Editing a minibinder against an Actinoplanes LuxR-type protein

The target is an HTH luxR-type domain-containing protein from Actinoplanes.

Target sequence: MQLFAVEMCFSPDENMRRRCQSAHRDYWQALADRGVLMGGGLWPDGNGGLLVCRAADEQAVWALVRADPYAVGGVITEVQVRRWNILMGERLMDTPDRPPTTVTAPEPTPAPGEWALTPHEHRIAHLVLDGRTNREIATHLHVSSRAVELHLTSMYRKLGIARRAQLARALTLSPLAA

Starting binder: MIEFELEPVPGAPYPIGIVGYNPDGSVPASWMIFAKSEAEAERRYRRVRRRLERRYPDDEFRRLDRSELN

Modelled complex:
């Protein structure tokens, strides 16, 4: 399960917004009660908002958005979805007054030094900096392109970056690259 | 199952999806555009696509149809 930042823009058509508003609120509240919506709110101008969703992948998030009464009713005009790694303020993940019950072991918070790139991640990082595509890296390492994507996602998380262009600078500035 | 995607419904949204790709093939973000009509969705898609290409000149963008947004 992963977290996603979902930013919504609303149509200025207030008639349709008023018509759908209760259903929209009930929809996302039910998802919050199920632990799918971790938090959500409106921008101060009321013309959009930000939701943080827990889902298996991006396609699961798109399915949630398409089922939103605001999407069905034409209130939403644009949605942006980005994978989101919470690093600080983790109280959004856990209720302060009632700890969640999980049926699976939670992943531990990495200790200092556990964020170091593995030898495999170093190898992938060098291939990325050499300008190789994911497919070329996958072929070189005898793994699937999906495996390369997962390693890049993990490496970017360890380095606190979101994009390939940030990798060279991150490796220069990070003690994890030693 | 509802046949929502096969027959247009008056007033129903027309979704268009966009997936952005870094040069290394990883996906930093995606977008969904909704509109009341196909013509409006196409106009909004072109506006958003131009904005994204301007902001992320090294990225590739792939348009998704309705069947790919499930």
């Amino acid at each position: 399960m992963q977290l996603f930042a979902v930013e919504m823009c609303f149509s200025p058509d207030e008639n349709m917004r008023r018509r759908c508003q209760s259903a929209h609120r009930d929809y996302w509240q039910a998802l919050a009660d199920r632990g799918v919506l971790m938090g959500g709110g409106l921008w101060p101008d009321g013309n959009g908002g930000l939701l943080v969703c827990r889902a298996a992948d991006e396609q699961a998030v798109w399915a949630l958005v398409r089922a939103d009464p605001y999407a069905v009713g034409g209130v939403i005009t644009e949605v942006q979805v980005r994978r989101w790694n919470i690093l600080m303020g983790e109280r959004l993940m856990d209720t302060p007054d009632r700890p969640p019950t999980t049926v699976t072991a939670p992943e531990p918070t990495p200790a200092p030094g556990e964020w170091a790139l593995t030898p495999h991640e170093h190898r992938i990082a060098h291939l990325v900096l050499d300008g190789r595509t994911n497919r070329e890296i996958a072929t070189h390492l005898h793994v699937s392109s999906r495996a390369v994507e997962l390693h890049l996602t993990s490496m970017y998380r360890k380095l606190g970056i979101a994009r390939r262009a940030q990798l060279a600078r991150a490796l220069t500035l990070s003690p994890l690259a030693a | 199952m509802i046949e929502f995607e096969l027959e247009p419904v008056p007033g129903a949204p027309y979704p268009i999806g966009i997936v952005g790709y870094n040069p290394d093939g990883s996906v930093p973000a995606s977008w969904m555009i909704f509109a009341k009509s196909e013509a409006e969705a196409e106009r909004r898609y072109r506006r958003v696509r131009r904005r994204l290409e301007r902001r992320y000149p090294d990225d590739e963008f792939r348009r998704l149809d309705r069947s790919e947004l499930n």

All structures here were modelled, and every effect on binding is a prediction rather than a measurement.

The first design carried R51K, and predicted binding worsened relative to the starting binder, which remained the reference. R51, on the binder's first helix, had formed a salt bridge with target E78. With lysine the complex could not be placed reliably, suggesting that charge alone could not replace arginine's reach and broad guanidinium group.

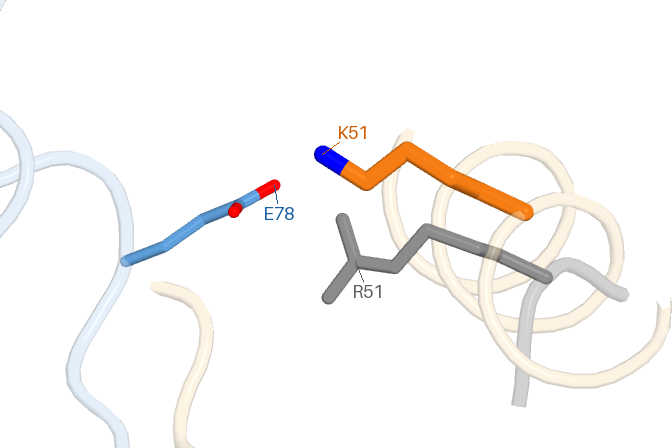
R51K beside target E78, with the old side chain gray, the new one orange and target residues blue. Only one of the repeated predictions is pictured each time, with dashes for its possible hydrogen bonds; a bond that most other predictions lack is treated as absent in the text.

With S30T/F34N/R51F, the modelled complex weakened greatly and had no dependable pose. On the binder's second strand, S30 had hydrogen-bonded to target E58 and W62, while F34 had rested against target V65, A71 and I76. Losing that aromatic ring and the R51 salt bridge were both plausible costs, but the edits could not be separated.

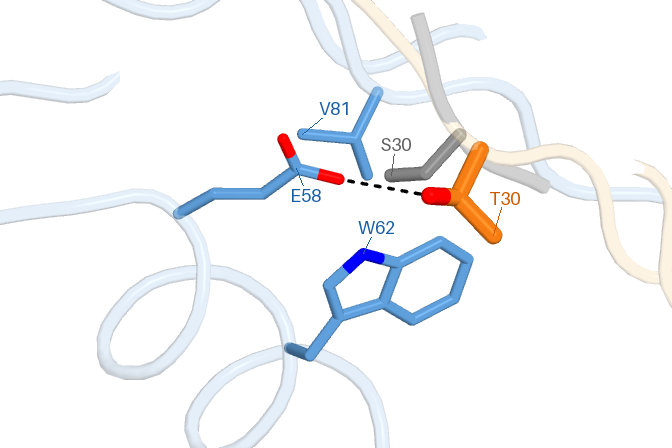
S30T with target E58, W62 and V81.

V48D appeared to hurt predicted binding. V48, on the binder's first helix, had only grazed target E78. Aspartate may have repelled that glutamate or disturbed the binder's own packing, though the pose was too uncertain to tell.

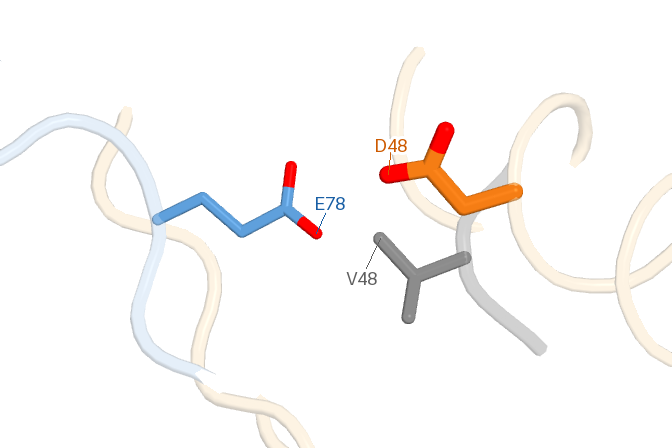
V48D near target E78.

The P28L design was predicted to bind far more strongly and became the reference. P28, on the binder's second strand, had made only glancing contact with target R82 and R163, whereas L28 hydrogen-bonded to R82 through its backbone. Proline lacks an amide hydrogen and restricts the backbone, so its removal may have mattered more than leucine's side chain. The pose also shifted: binder P13 left target V72, binder P10 and G11 engaged it instead, and binder V9 met target R66.

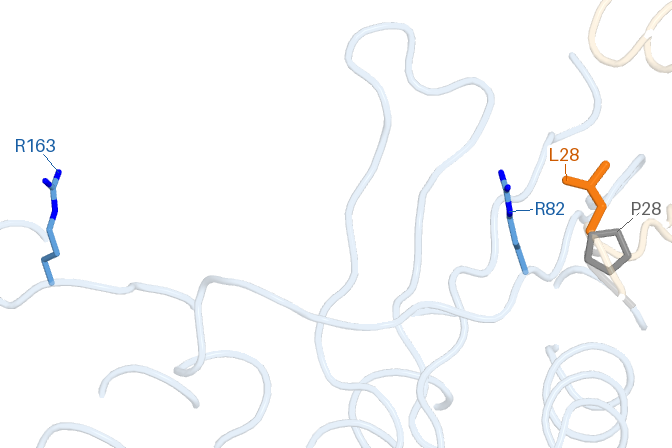
P28L with target R82 and R163.

Next came E5P/M32Q, which improved predicted binding and was carried forward. In a binder loop, E5 had just brushed target Q59 and R66; P5 lay against Q59, W62 and R66 and made a backbone hydrogen bond to R66. On the strand, Q32 kept methionine's packing on target W62 and backbone pairing with V79. The contacts pointed toward the proline, whose rigid ring suits an aromatic surface, but neither edit was tested alone.

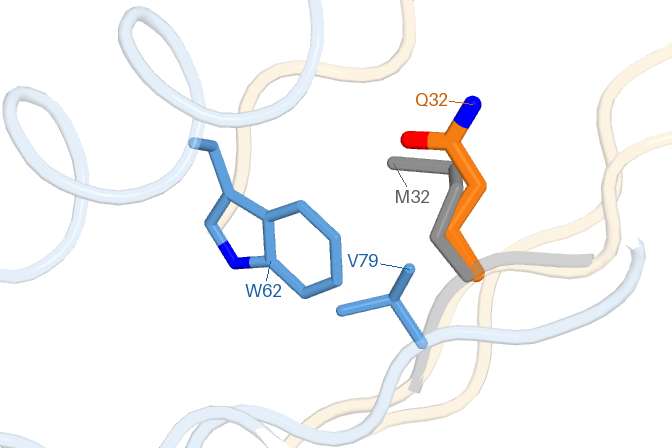
M32Q with target W62 and V79.

Under V9L/A12N/F34W, the computed complex weakened sharply. In the binder's loop, L9 kept valine's contact with target A71 but lost R66, while N12 reached the backbone of target G74 and I76, where alanine had made no steady contact. W34 still touched target I76 and V79 but no longer packed on T77 or E78. The backbone hydrogen bonds from binder P5 to target R66 and binder G11 to target V72 disappeared.

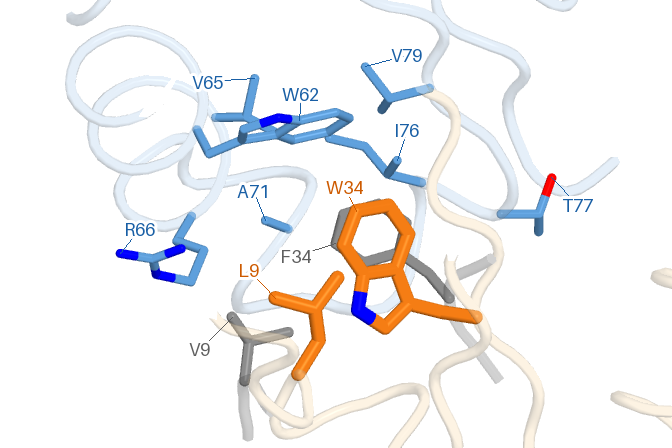
F34W and V9L with target W62, V65, R66, A71, I76, T77 and V79.

F34W alone also looked very damaging to predicted binding. The indole reached target V65, R66 and A71, but left E78, and binder P5 again lost its hydrogen bond to R66. The larger ring probably crowded this patch and displaced the neighboring loop, despite touching more of the target.

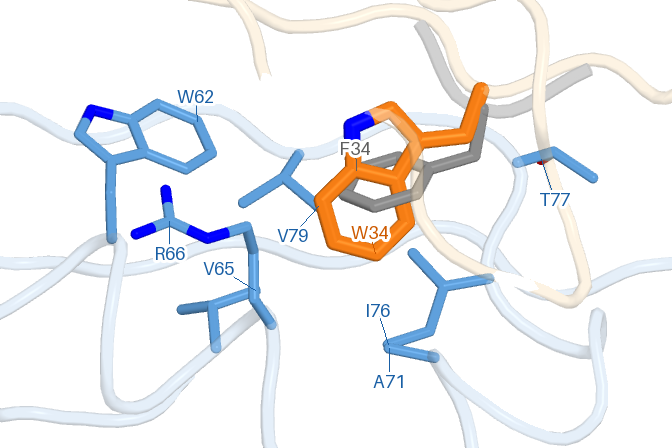
F34W with target W62, V65, R66, A71, I76, T77 and V79.

The V9L/F34W design was likewise predicted to be much weaker than the reference. L9 retained both target R66 and A71, and W34 sat against V65, I76 and V79. Binder E7 gained a backbone hydrogen bond to R66, but P5 lost its own. Tryptophan, already costly by itself, was the likely cause.

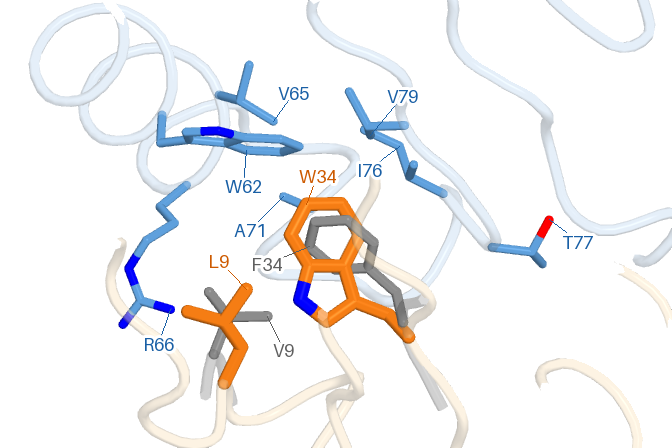
F34W and V9L amid target W62, V65, R66, A71, I76, T77 and V79.

For F4L/S30T, predicted binding held about level, and the reference stayed. The binder's loop residue F4 had packed on target W62, which leucine hardly reached. T30 gave up serine's hydrogen bond to target E58 but kept the one to W62, packed against that ring and added a bond to the V81 backbone. A gain at one position may have offset a loss at the other.

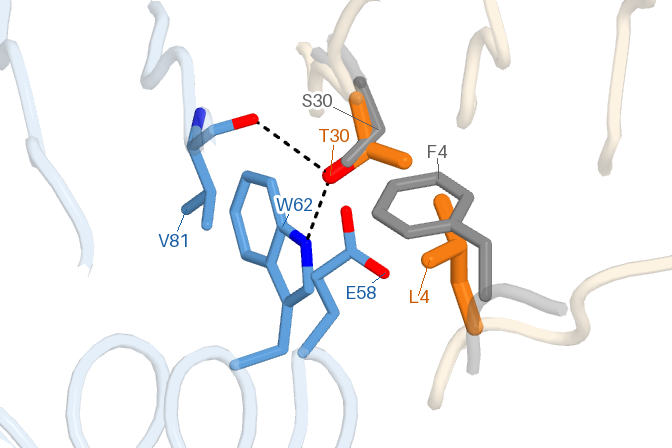
S30T and F4L with target E58, W62 and V81.

With F4Y/E7N/L28M, the modelled complex weakened. Binder Y4 made no steady contact in place of phenylalanine's with target W62, and neutral N7 lost the loop's salt bridge to target R66. M28 preserved the backbone bond to target R82, while P5 lost its bond to R66. The loop edits seemed the likelier culprits, though neither was isolated.

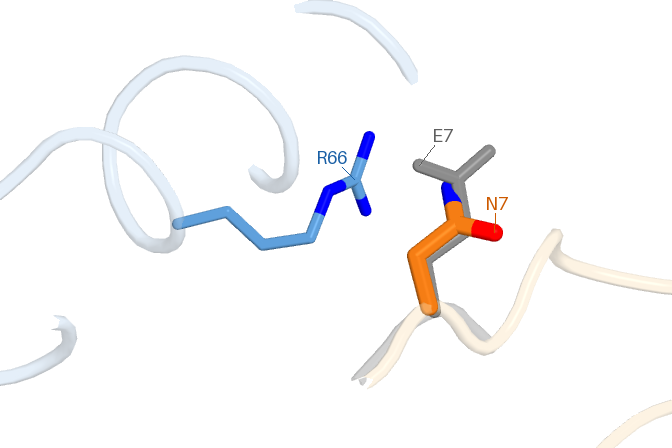
E7N beside target R66.

Q32N appeared to hurt predicted binding badly. The shorter amide still packed on target W62 and paired with V79 through its backbone, but binder P5 lost its hydrogen bond to target R66. Side-chain length may have helped seat the loop, although the contacts hardly explained so large a drop.

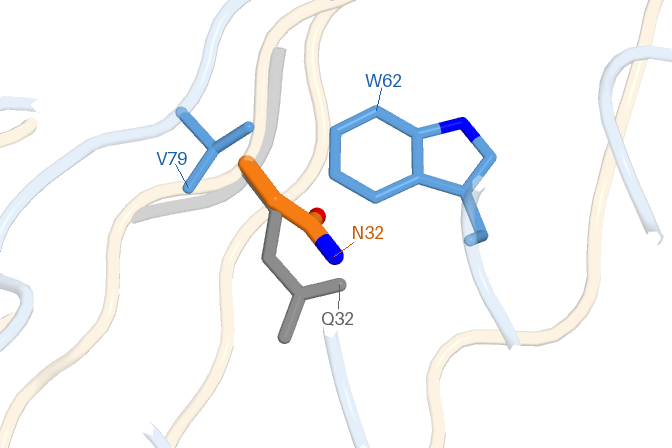
Q32N with target W62 and V79.

The V9L/S30T/V48A design was a stronger predicted binder and became the reference. L9 kept valine's contacts with target R66 and A71, and A48, like valine, only skimmed target E78. T30 again traded the bond to target E58 for packing on W62 and a bond to the V81 backbone. Around target R66, binder E7 exchanged its salt bridge for a backbone hydrogen bond and Q32 gained a hydrogen bond, while binder P10 returned to target V72. No single edit could be credited.

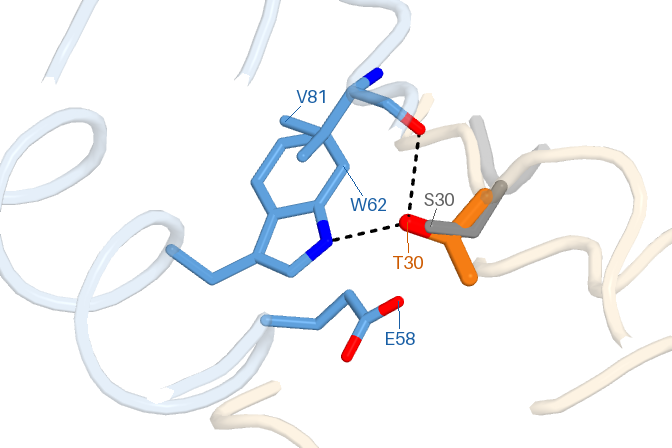
S30T alongside target E58, W62 and V81.

V27L/I33T/K36M came next, and predicted binding fell steeply. Binder L27 packed on target E58 and T33 hydrogen-bonded to the T77 backbone, both places the old residues had scarcely touched. However, M36 lost the loop lysine's packing on target M16 and its bond to the G74 backbone, which methionine's side chain cannot donate. Farther along the strand, binder L28, T30 and W31 lost hydrogen bonds to target R82, V81 and Q80, respectively, suggesting a poorer overall fit.

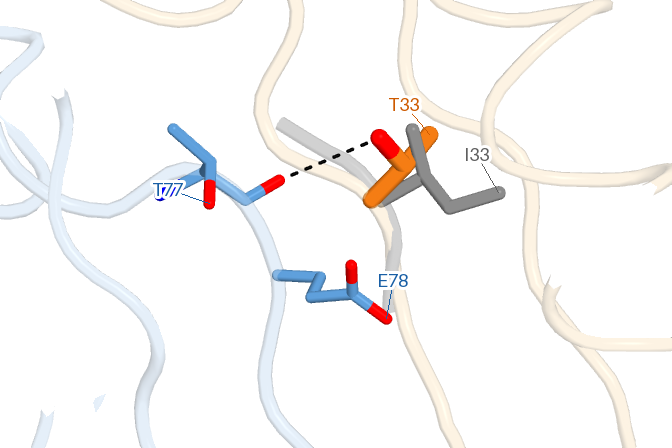
I33T with target T77 and E78.

With T30E/R51N, the computed complex weakened severely, and its pose became unreliable. Glutamate replaced the binder's compact threonine at target W62 and V81, possibly bringing like charge toward target E58. Asparagine could not reproduce the salt bridge to target E78. Either change could have been responsible.

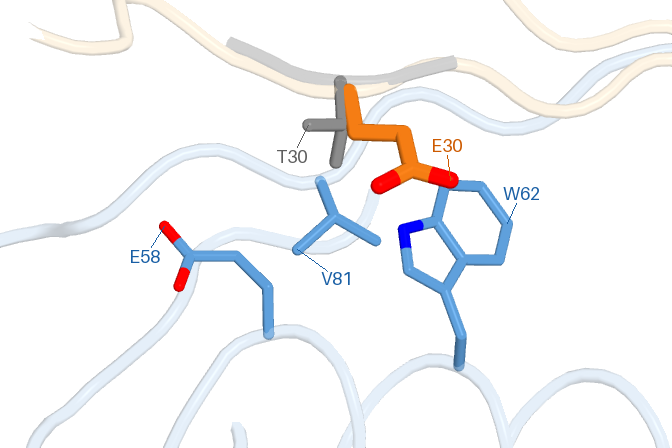
T30E, overlaid on the earlier design's pose, with target E58, W62 and V81.

P5R looked strongly unfavorable for predicted binding. Arginine kept the backbone bond to target R66 but lost proline's packing on W62 and R66, and binder E7 and Q32 lost their hydrogen bonds to R66 too. A flexible, positive side chain near the target's arginine probably unsettled the loop.

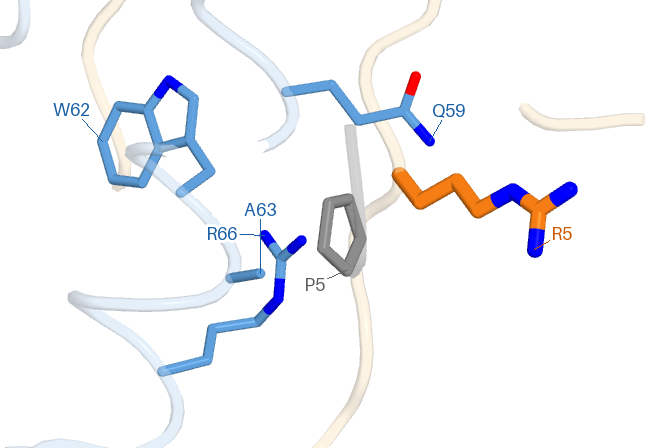
P5R with target Q59, W62, A63 and R66.

The G11V/T30I/W31Y design was predicted to bind far more weakly than the reference, with no trustworthy pose. Binder G11 had paired with the target V72 backbone, in a loop that may not accommodate a branched residue. I30 lacked threonine's hydroxyl, and Y31 replaced an indole that had packed on and hydrogen-bonded to target Q80. Their separate costs were unresolved.

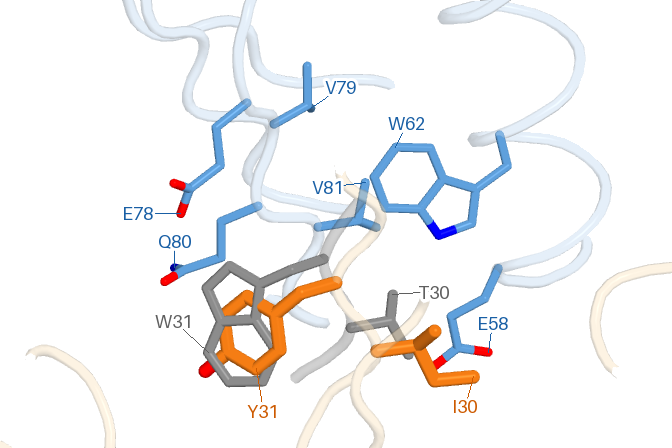
T30I and W31Y, overlaid on the earlier design's pose, with target E58, W62, E78, V79, Q80 and V81.

The best design overall combined E5P/V9L/P28L/S30T/M32Q/V48A. It was predicted to bind far better than the starting binder, with a confidently modelled interface.

Final binder: MIEFPLEPLPGAPYPIGIVGYNPDGSVLATWQIFAKSEAEAERRYRRARRRLERRYPDDEFRRLDRSELN

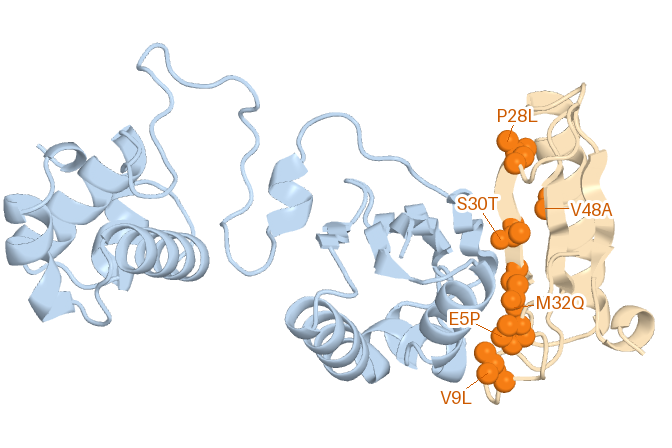
The final complex, with the target pale blue, the binder pale orange and side chains that differ from the start shown as orange spheres.

The predictions favor a binder strand whose backbone pairs with target T77, V79 and V81, together with a loop covering target W62, R66, A71 and V72. On the strand, they favor a non-proline residue such as leucine at 28, a small hydroxyl side chain at 30, glutamine over asparagine at 32 and phenylalanine over tryptophan at 34. In the loop they favor proline over arginine at 5, accept valine or leucine at 9, and repeatedly associate weaker designs with loss of the P5 backbone bond to target R66.

On the helix, the models prefer arginine at 51 opposite target E78 and a small nonpolar residue at 48, avoiding aspartate. Binder F4, G11, W31 and K36 also look worth keeping, although each was changed only alongside other edits. Extra bulk or new contacts were not favored when they came at the expense of the existing backbone hydrogen bonds.